# Designing a minibinder for a YbaY family lipoprotein

How does a small protein grip a surface made largely of β-strands, where nonpolar side chains lie among charges and exposed backbone groups? It has to cover the greasy parts while giving partners to the polar groups it takes away from water. That is the problem posed by this target, a YbaY family lipoprotein from Gammaproteobacteria.

Target sequence: MTDTTQIALNIVYSIGQAEQPAGMTVTLTDITHADKAKTVFATGANSAPSSPCAYTFNIDKSTIVFGNQYQVTVNVKTDAGTQYQDTRTFSLVADNDAHVFGLKLSRQ

Starting binder, 72 residues: MLKILKKEQRGYNIVYDVELDGVKFKVYVDYSPNHDEYFIIAKDKGKWYYVGEDFPKLEEWAKELVEKLKKQ

Predicted structure:
Amino acid sequence: MTDTTQIALNIVYSIGQAEQPAGMTVTLTDITHADKAKTVFATGANSAPSSPCAYTFNIDKSTIVFGNQYQVTVNVKTDAGTQYQDTRTFSLVADNDAHVFGLKLSRQ
Amino acid sequence: MLKILKKEQRGYNIVYDVELDGVKFKVYVDYSPNHDEYFIIAKDKGKWYYVGEDFPKLEEWAKELVEKLKKQ
């Protein structure tokens, strides 16, 4: 029995020939009220895994409201400063299983 | 030899319980409406694995599954 639920992201991106991934950020935001958006999870790293990759994290159930609208965003920055991003909007249902979302990052 | 033991809709995912060469694990399928694409990932013993060159027999099955799902 846990007080967390898991998000698993299946992340795909293609970067330019002369670039390498240099950093990755992942955020989960409650966007139910656009003027009161609330960050539920955020992380950043000075490296990014090669595409394709699985990225997983657990969120504390006390920080979420089932039925609210959430948005997960992944951003990869390259050593040339180019950014690749995708976002997915969803509602979380009440269960203890993992929630899987595929993301295909596009150049910004 | 891959066997499908169970198929179940869980929220946004179709989850398959499978057995491949005697090993049982789960395969999760997500449909992304923004990209009109299916994403498939495996979970075994708490770890997540991209379905590709790490699981060639599973990759073959997954490609066939995506083709079937696209035909509906």

The target's site includes nonpolar A8, P52, A54, F90, V100 and F101, polar Q6 and N10, and charged D86, R88, D97 and K104. Each variant is compared with the baseline, meaning the best design so far. All structures and binding outcomes here are computed predictions, with no measurements behind them.

1. Is Y28V+F39L bad news for predicted binding? Yes, it suffers badly, and the starting design remains the baseline. There, binder Y28 in strand 3 rests on target V100, and binder F39 in strand 4 covers target N10, G102 and L103. With both rings replaced, the model finds no reliable binding arrangement. Smaller side chains probably leave this surface poorly covered, though the blame cannot be divided between them.

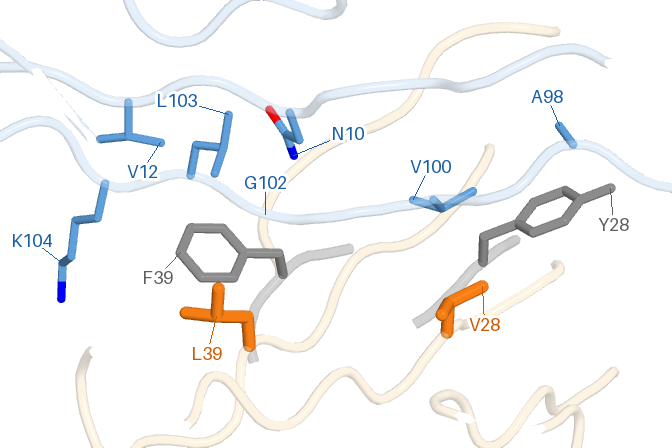
Y28V and F39L near target N10, V100, G102 and L103, with old side chains in gray, new ones in orange and target residues in blue. Throughout, dashed lines are the polar contacts of just the one model drawn; the description keeps to bonds found in a majority of the models.

2. In the model, does P33D+N34E+I40A tighten or loosen the complex? It loosens it, and the mutations are dropped. Binder loop residues P33 and N34 only graze target R88 and T87, respectively, and their acidic replacements find no lasting partner. In strand 4, A40 keeps the backbone hydrogen bond that I40 makes to target N10. These small differences hardly explain the loss, which may come from a looser loop or poorer packing within the binder.

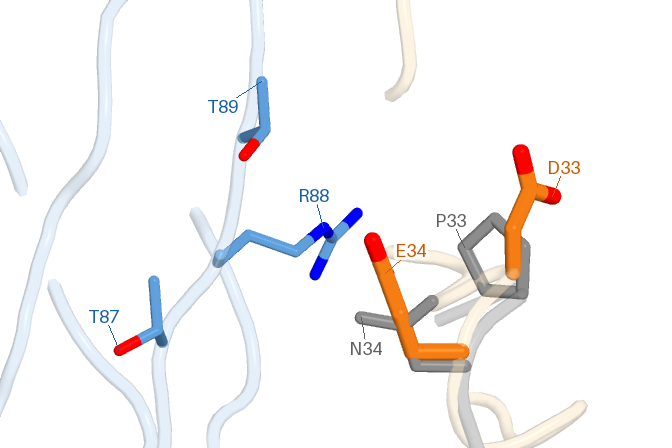
P33D and N34E beside target T87, R88 and T89.

3. Is the W48Y+Y50V variant predicted to bind less well than the baseline? No, better, and it becomes the new baseline. In binder strand 5, Y48 keeps tryptophan's hydrogen bond to target Q6 and its packing against Q6, A8 and T56, while giving up A98 and V100. In the following loop, V50 retains target N10 and P52 and adds C53 and A54. A compact, branched side chain may sit more closely on that patch, but either mutation could supply the gain.

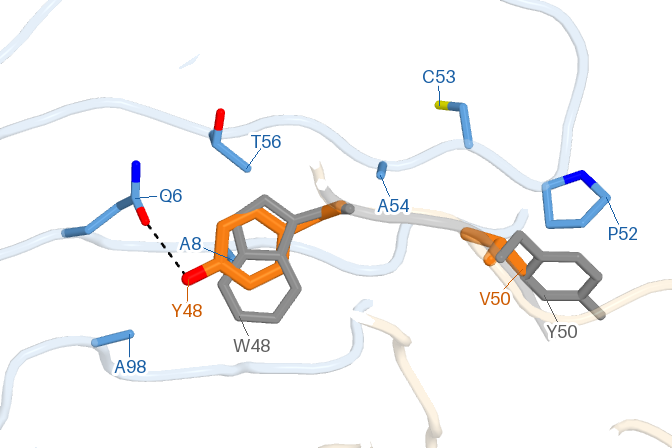
W48Y and Y50V with target Q6, A8, P52, C53, A54 and T56.

4. Does H35K+F39L+V50I spell trouble for predicted binding? Yes, serious trouble, so the baseline stands. Binder loop residue H35 hydrogen-bonds to target D86 and leans on K104, whereas K35 forms a salt bridge with D86. Binder L39 keeps target G102 but loses N10 and L103, and I50 leaves the patch around target P52 for V12. The whole binder shifts, and its Y12 loses a hydrogen bond to the backbone of target S91. The new charge pair apparently cannot make up for the disturbed fit.

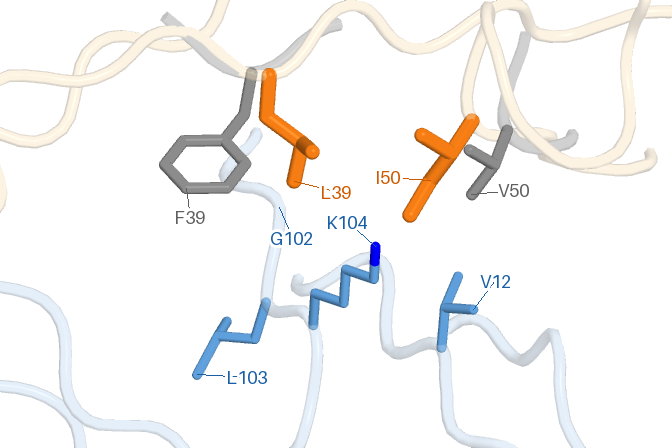
V50I and F39L near target V12, G102, L103 and K104, with the old binder laid onto the new pose.

5. Does N13L+D30K make the modelled complex tighter or looser? Much looser, and neither mutation is kept. Binder N13 in strand 2 hydrogen-bonds to the backbone of target V100. Binder D30 in strand 3 forms a salt bridge with target R88 and a hydrogen bond to the backbone of G102. The variant cannot be placed with confidence, plausibly because leucine's side chain offers no hydrogen bond and lysine brings a positive charge toward arginine.

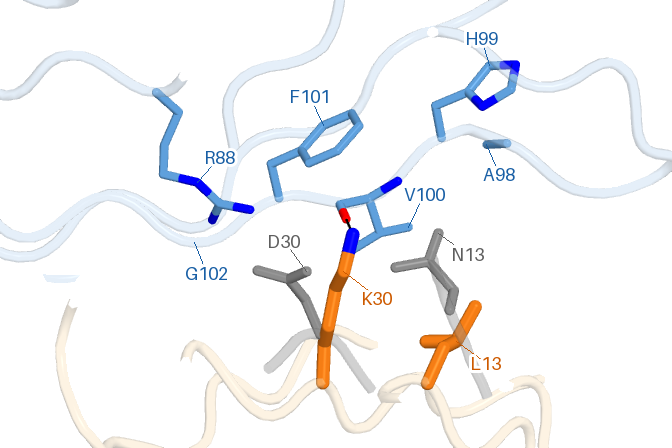
N13L and D30K with target R88, V100, F101 and G102.

6. Is the K43Q+E60K variant expected to bind less well than the baseline? No, it does better, and both mutations are carried forward. Binder position 43 in strand 4 only brushes target Q6, before and after, while position 60 in the helix has no stable target contact in either form. The contacts do not explain the gain; a change in the binder's charge distribution is one possibility.

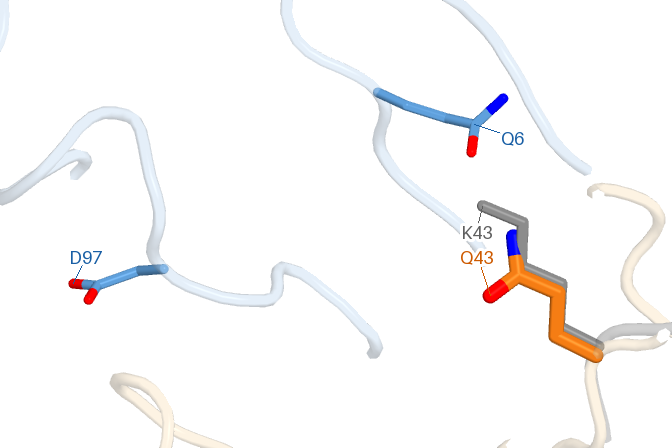
K43Q with target Q6 and D97.

7. Is I41V+E64K bad news for computed binding? No, it is roughly neutral news, and the baseline stays. Binder I41 in strand 4 lies against target V100, and V41 touches N10 as well. Helix position 64 makes no lasting contact with the target with either charge. An added contact therefore need not bring a better prediction.

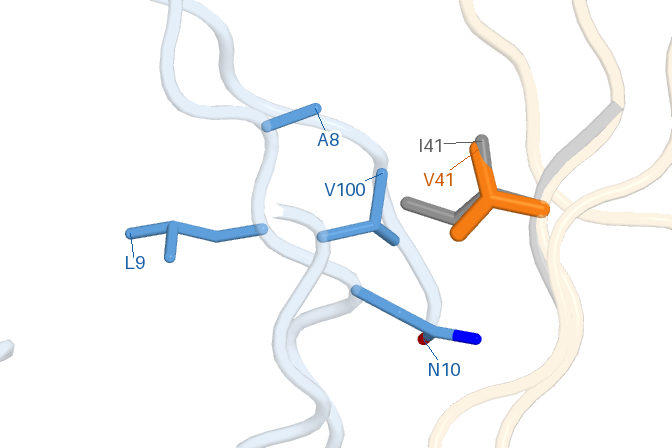
I41V among target A8, L9, N10 and V100.

8. In the model, does I41V+A42V+D54Q tighten or loosen the complex? It tightens it, and all three mutations join the baseline. Binder V41 again adds target N10 to its contact with V100. Its neighbor at 42 engages the target as neither alanine nor valine, while loop position 54, previously without a steady partner, now skims target P52, C53 and A54. Since I41V brings no gain in variant 7, A42V or D54Q may matter here, perhaps by steadying the strand or removing a charge, but neither is tested alone.

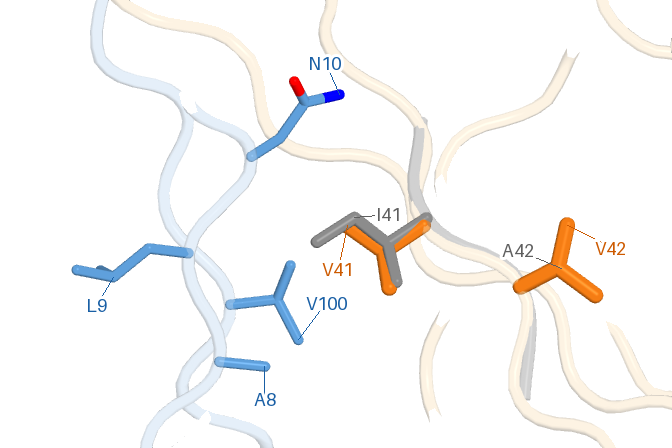
I41V and A42V with target A8, L9, N10 and V100.

9. Is the V15E+I40E variant predicted to bind less well than the baseline? Yes, far less well, and it is set aside. Binder V15 in strand 2 has only a glancing contact with target A98, and I40 bonds to target N10 through its backbone. Even so, no dependable complex emerges. As these side chains do little at the interface, a reasonable inference is that charges in their place disturb the binder's own hydrophobic packing.

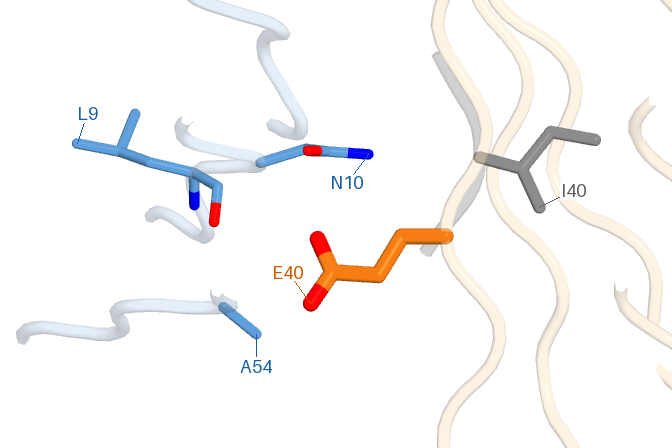
I40E near target L9, N10 and A54, with the variant laid onto the earlier design's pose.

10. Is H35M+I40L bad news for modelled binding? Yes, it falls sharply, and the baseline is unchanged. Binder M35 still lies against target K104 but loses histidine's hydrogen bond to D86, while L40 preserves the backbone bond to target N10. Farther away, binder R10 in strand 1 rearranges, losing its backbone pairing with target A98 and gaining a salt bridge to D97. Depriving target D86 of its partner may be costly, although I40L could contribute too.

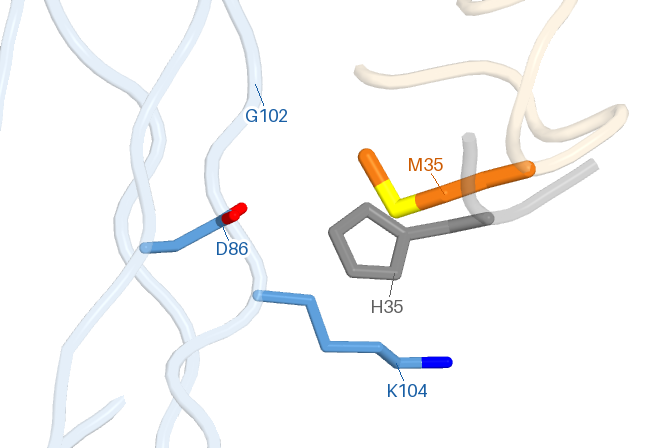
H35M with target D86, G102 and K104.

11. Does Y12N+Q54L tighten or loosen the computed complex? Neither to any clear degree, so the baseline is retained. Binder loop residue Y12 contacts target F90 and F101 and hydrogen-bonds to the backbone of S91; N12 keeps all of this except F90. Binder L54 gives up glutamine's faint contacts. Target A98 gains binder Y48 as a neighbor but loses binder R10 and N13. The ring at position 12 seems dispensable, at least when the hydrogen bond survives.

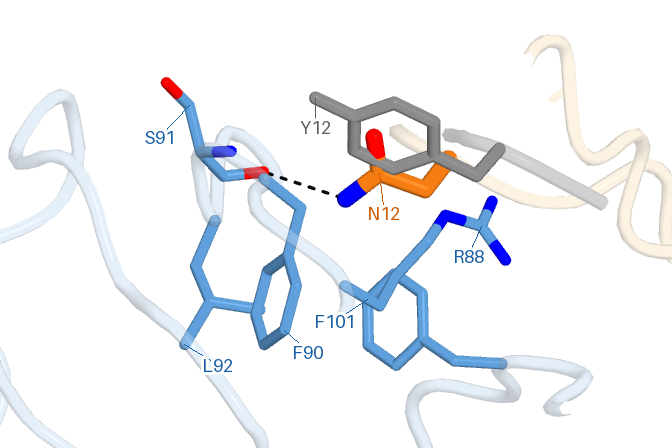
Y12N beside target F90, S91 and F101.

12. Is the E37F+Y48R variant expected to bind less well than the baseline? Yes, by a wide margin, and it is discarded. Binder E37 in strand 4 forms a salt bridge with target K104, which phenylalanine cannot do. Binder Y48 hydrogen-bonds to target Q6 and covers A8 and T56, an uncharged patch that may suit a ring better than a flexible cation. The variant yields no trustworthy structure of the complex, so both explanations rest on the old contacts.

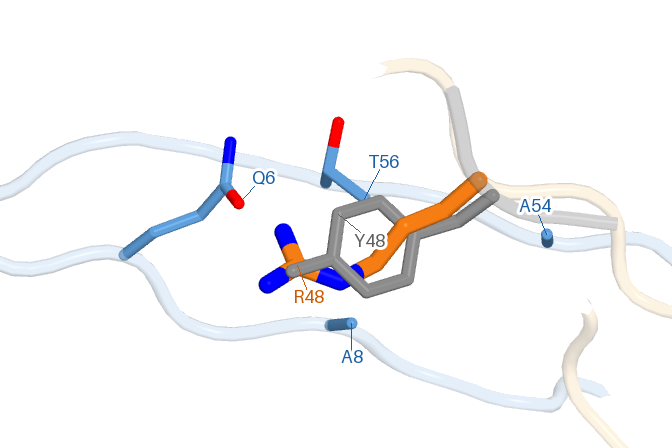
Y48R near target Q6, A8, A54 and T56, with the variant laid onto the earlier design's pose.

13. Does R10K+D30Q+P33Y hurt predicted binding? Yes, severely, and the baseline holds. Binder Q30 hydrogen-bonds to target R88 and the backbone of V100 and G102, but aspartate's salt bridge is gone. Binder K10 keeps a bond to the backbone of target N96 and touches D97 while losing the pairing with A98, and Y33 finds no steady partner. The backbone bond from binder I40 to target N10 also disappears. Together with variant 5, this suggests that position 30 needs its negative charge, though neither variant isolates it.

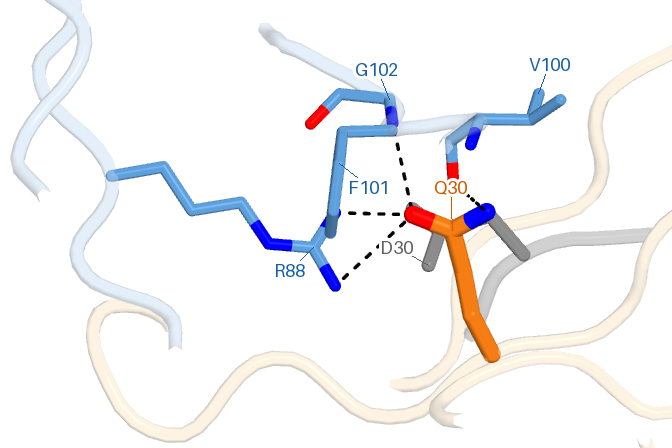
D30Q with target R88, V100, F101 and G102.

14. In the model, does Y31Q+P33G tighten or loosen the complex? It loosens it greatly, and both mutations are left behind. Binder Y31 in strand 3 hydrogen-bonds to target R88 through its backbone, and P33 just reaches the same arginine. Glutamine could in principle make that bond too, yet the model settles on no convincing placement. Losing a large ring while swapping rigid proline for flexible glycine may unsettle the segment that presents binder D30 and H35.

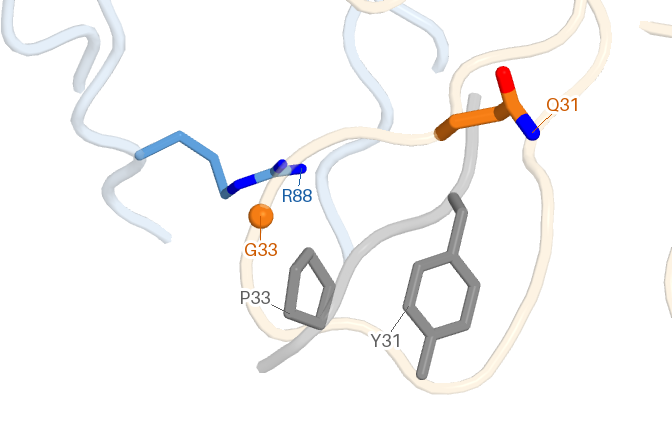
Y31Q and P33G beside target R88.

15. Is the F39L+Y48E+Y49F variant predicted to bind less well than the baseline? Yes, much less well, so it is not adopted. In the baseline, binder F39 covers target N10 and G102, Y48 covers target Q6, A8 and T56, and Y49 in strand 5 lightly meets target A54. The variant's position on the target is too uncertain to give contacts. Every variant containing F39L fares very poorly, which casts suspicion on it, but replacing the ring at 48 with a charge is also a plausible cause.

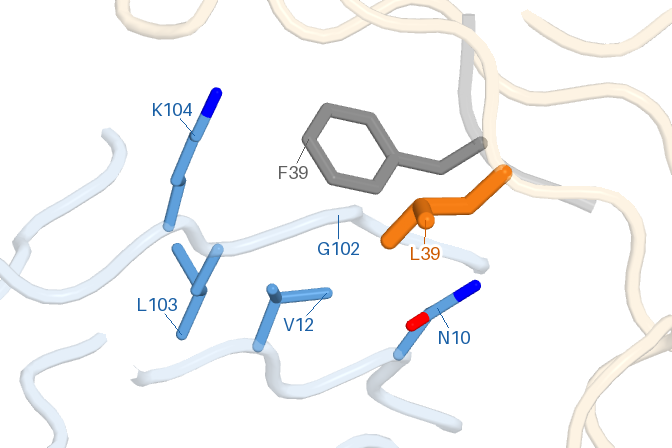
F39L near target N10, G102 and L103, with the variant laid onto the earlier design's pose.

16. Is R10K+H35D+I40F bad news for predicted binding? Yes, it suffers, and the baseline remains. Binder R10 hydrogen-bonds to the backbone of target N96 and A98, whereas K10 here scarcely reaches N96. Binder D35 still touches target K104 but puts a negative charge near D86, where histidine offers a hydrogen bond. Binder F40 keeps the backbone bond to target N10. Charge repulsion and the lost hydrogen bonds are both likely contributors.

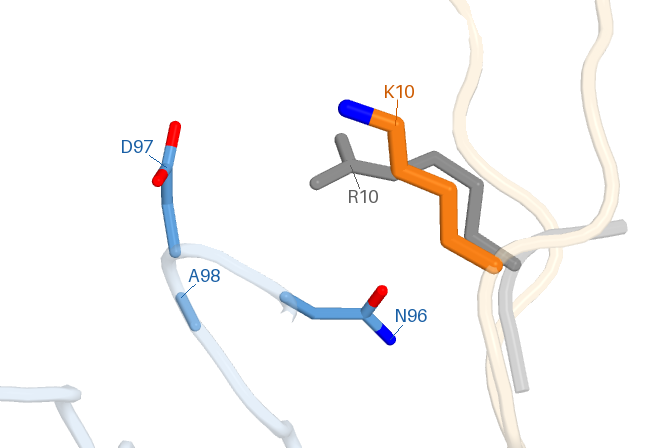
R10K with target N96, D97 and A98.

The best design overall is variant 8, which carries I41V+A42V+K43Q+W48Y+Y50V+D54Q+E60K. It is predicted to bind far better than the starting design, and its interface is modelled with confidence.

Final sequence: MLKILKKEQRGYNIVYDVELDGVKFKVYVDYSPNHDEYFIVVQDKGKYYVVGEQFPKLEKWAKELVEKLKKQ

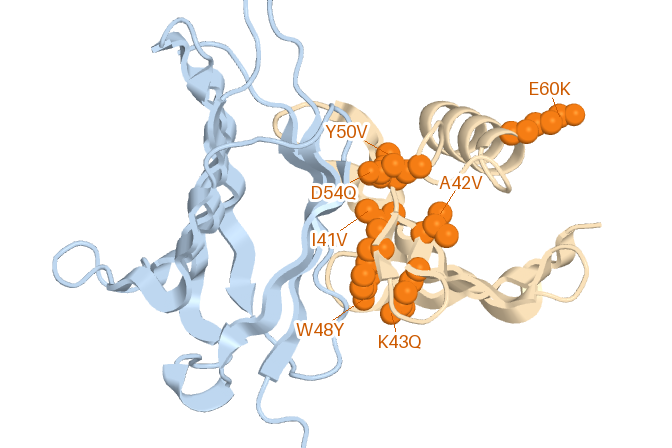
The whole final complex, with the target in pale blue, the binder in pale orange and side chains that differ from the start as orange spheres.

What, then, does this target want from a binder? The predictions favor complementary partners for its charges: acidic binder D30 for target R88, acidic binder E37 for target K104, and binder H35 hydrogen-bonding to target D86 while resting on K104. They also favor hydrogen bonds involving backbone. Binder R10, Y12 and N13 reach the target's main chain at N96 and A98, S91, and V100, respectively, and asparagine appears acceptable at position 12. The binder's own backbone at Y31 and I40 engages target R88 and N10.

For packing, the favored design places aromatic binder Y28 on target A98 and V100, F39 on target N10 and G102, and Y48 on target Q6, A8 and T56. Compact valines at binder positions 41 and 50 both meet target N10, one reaching V100 and the other P52 to A54.

The predictions argue against shrinking the binder's rings at 28 and 39, removing the acids at 30 and 37, replacing H35, or putting a charge at 15, 40 or 48. They also favor keeping Y31, P33 and I40, whose side chains may support the binder's shape. Because every variant combines mutations, these preferences for single positions remain inferences.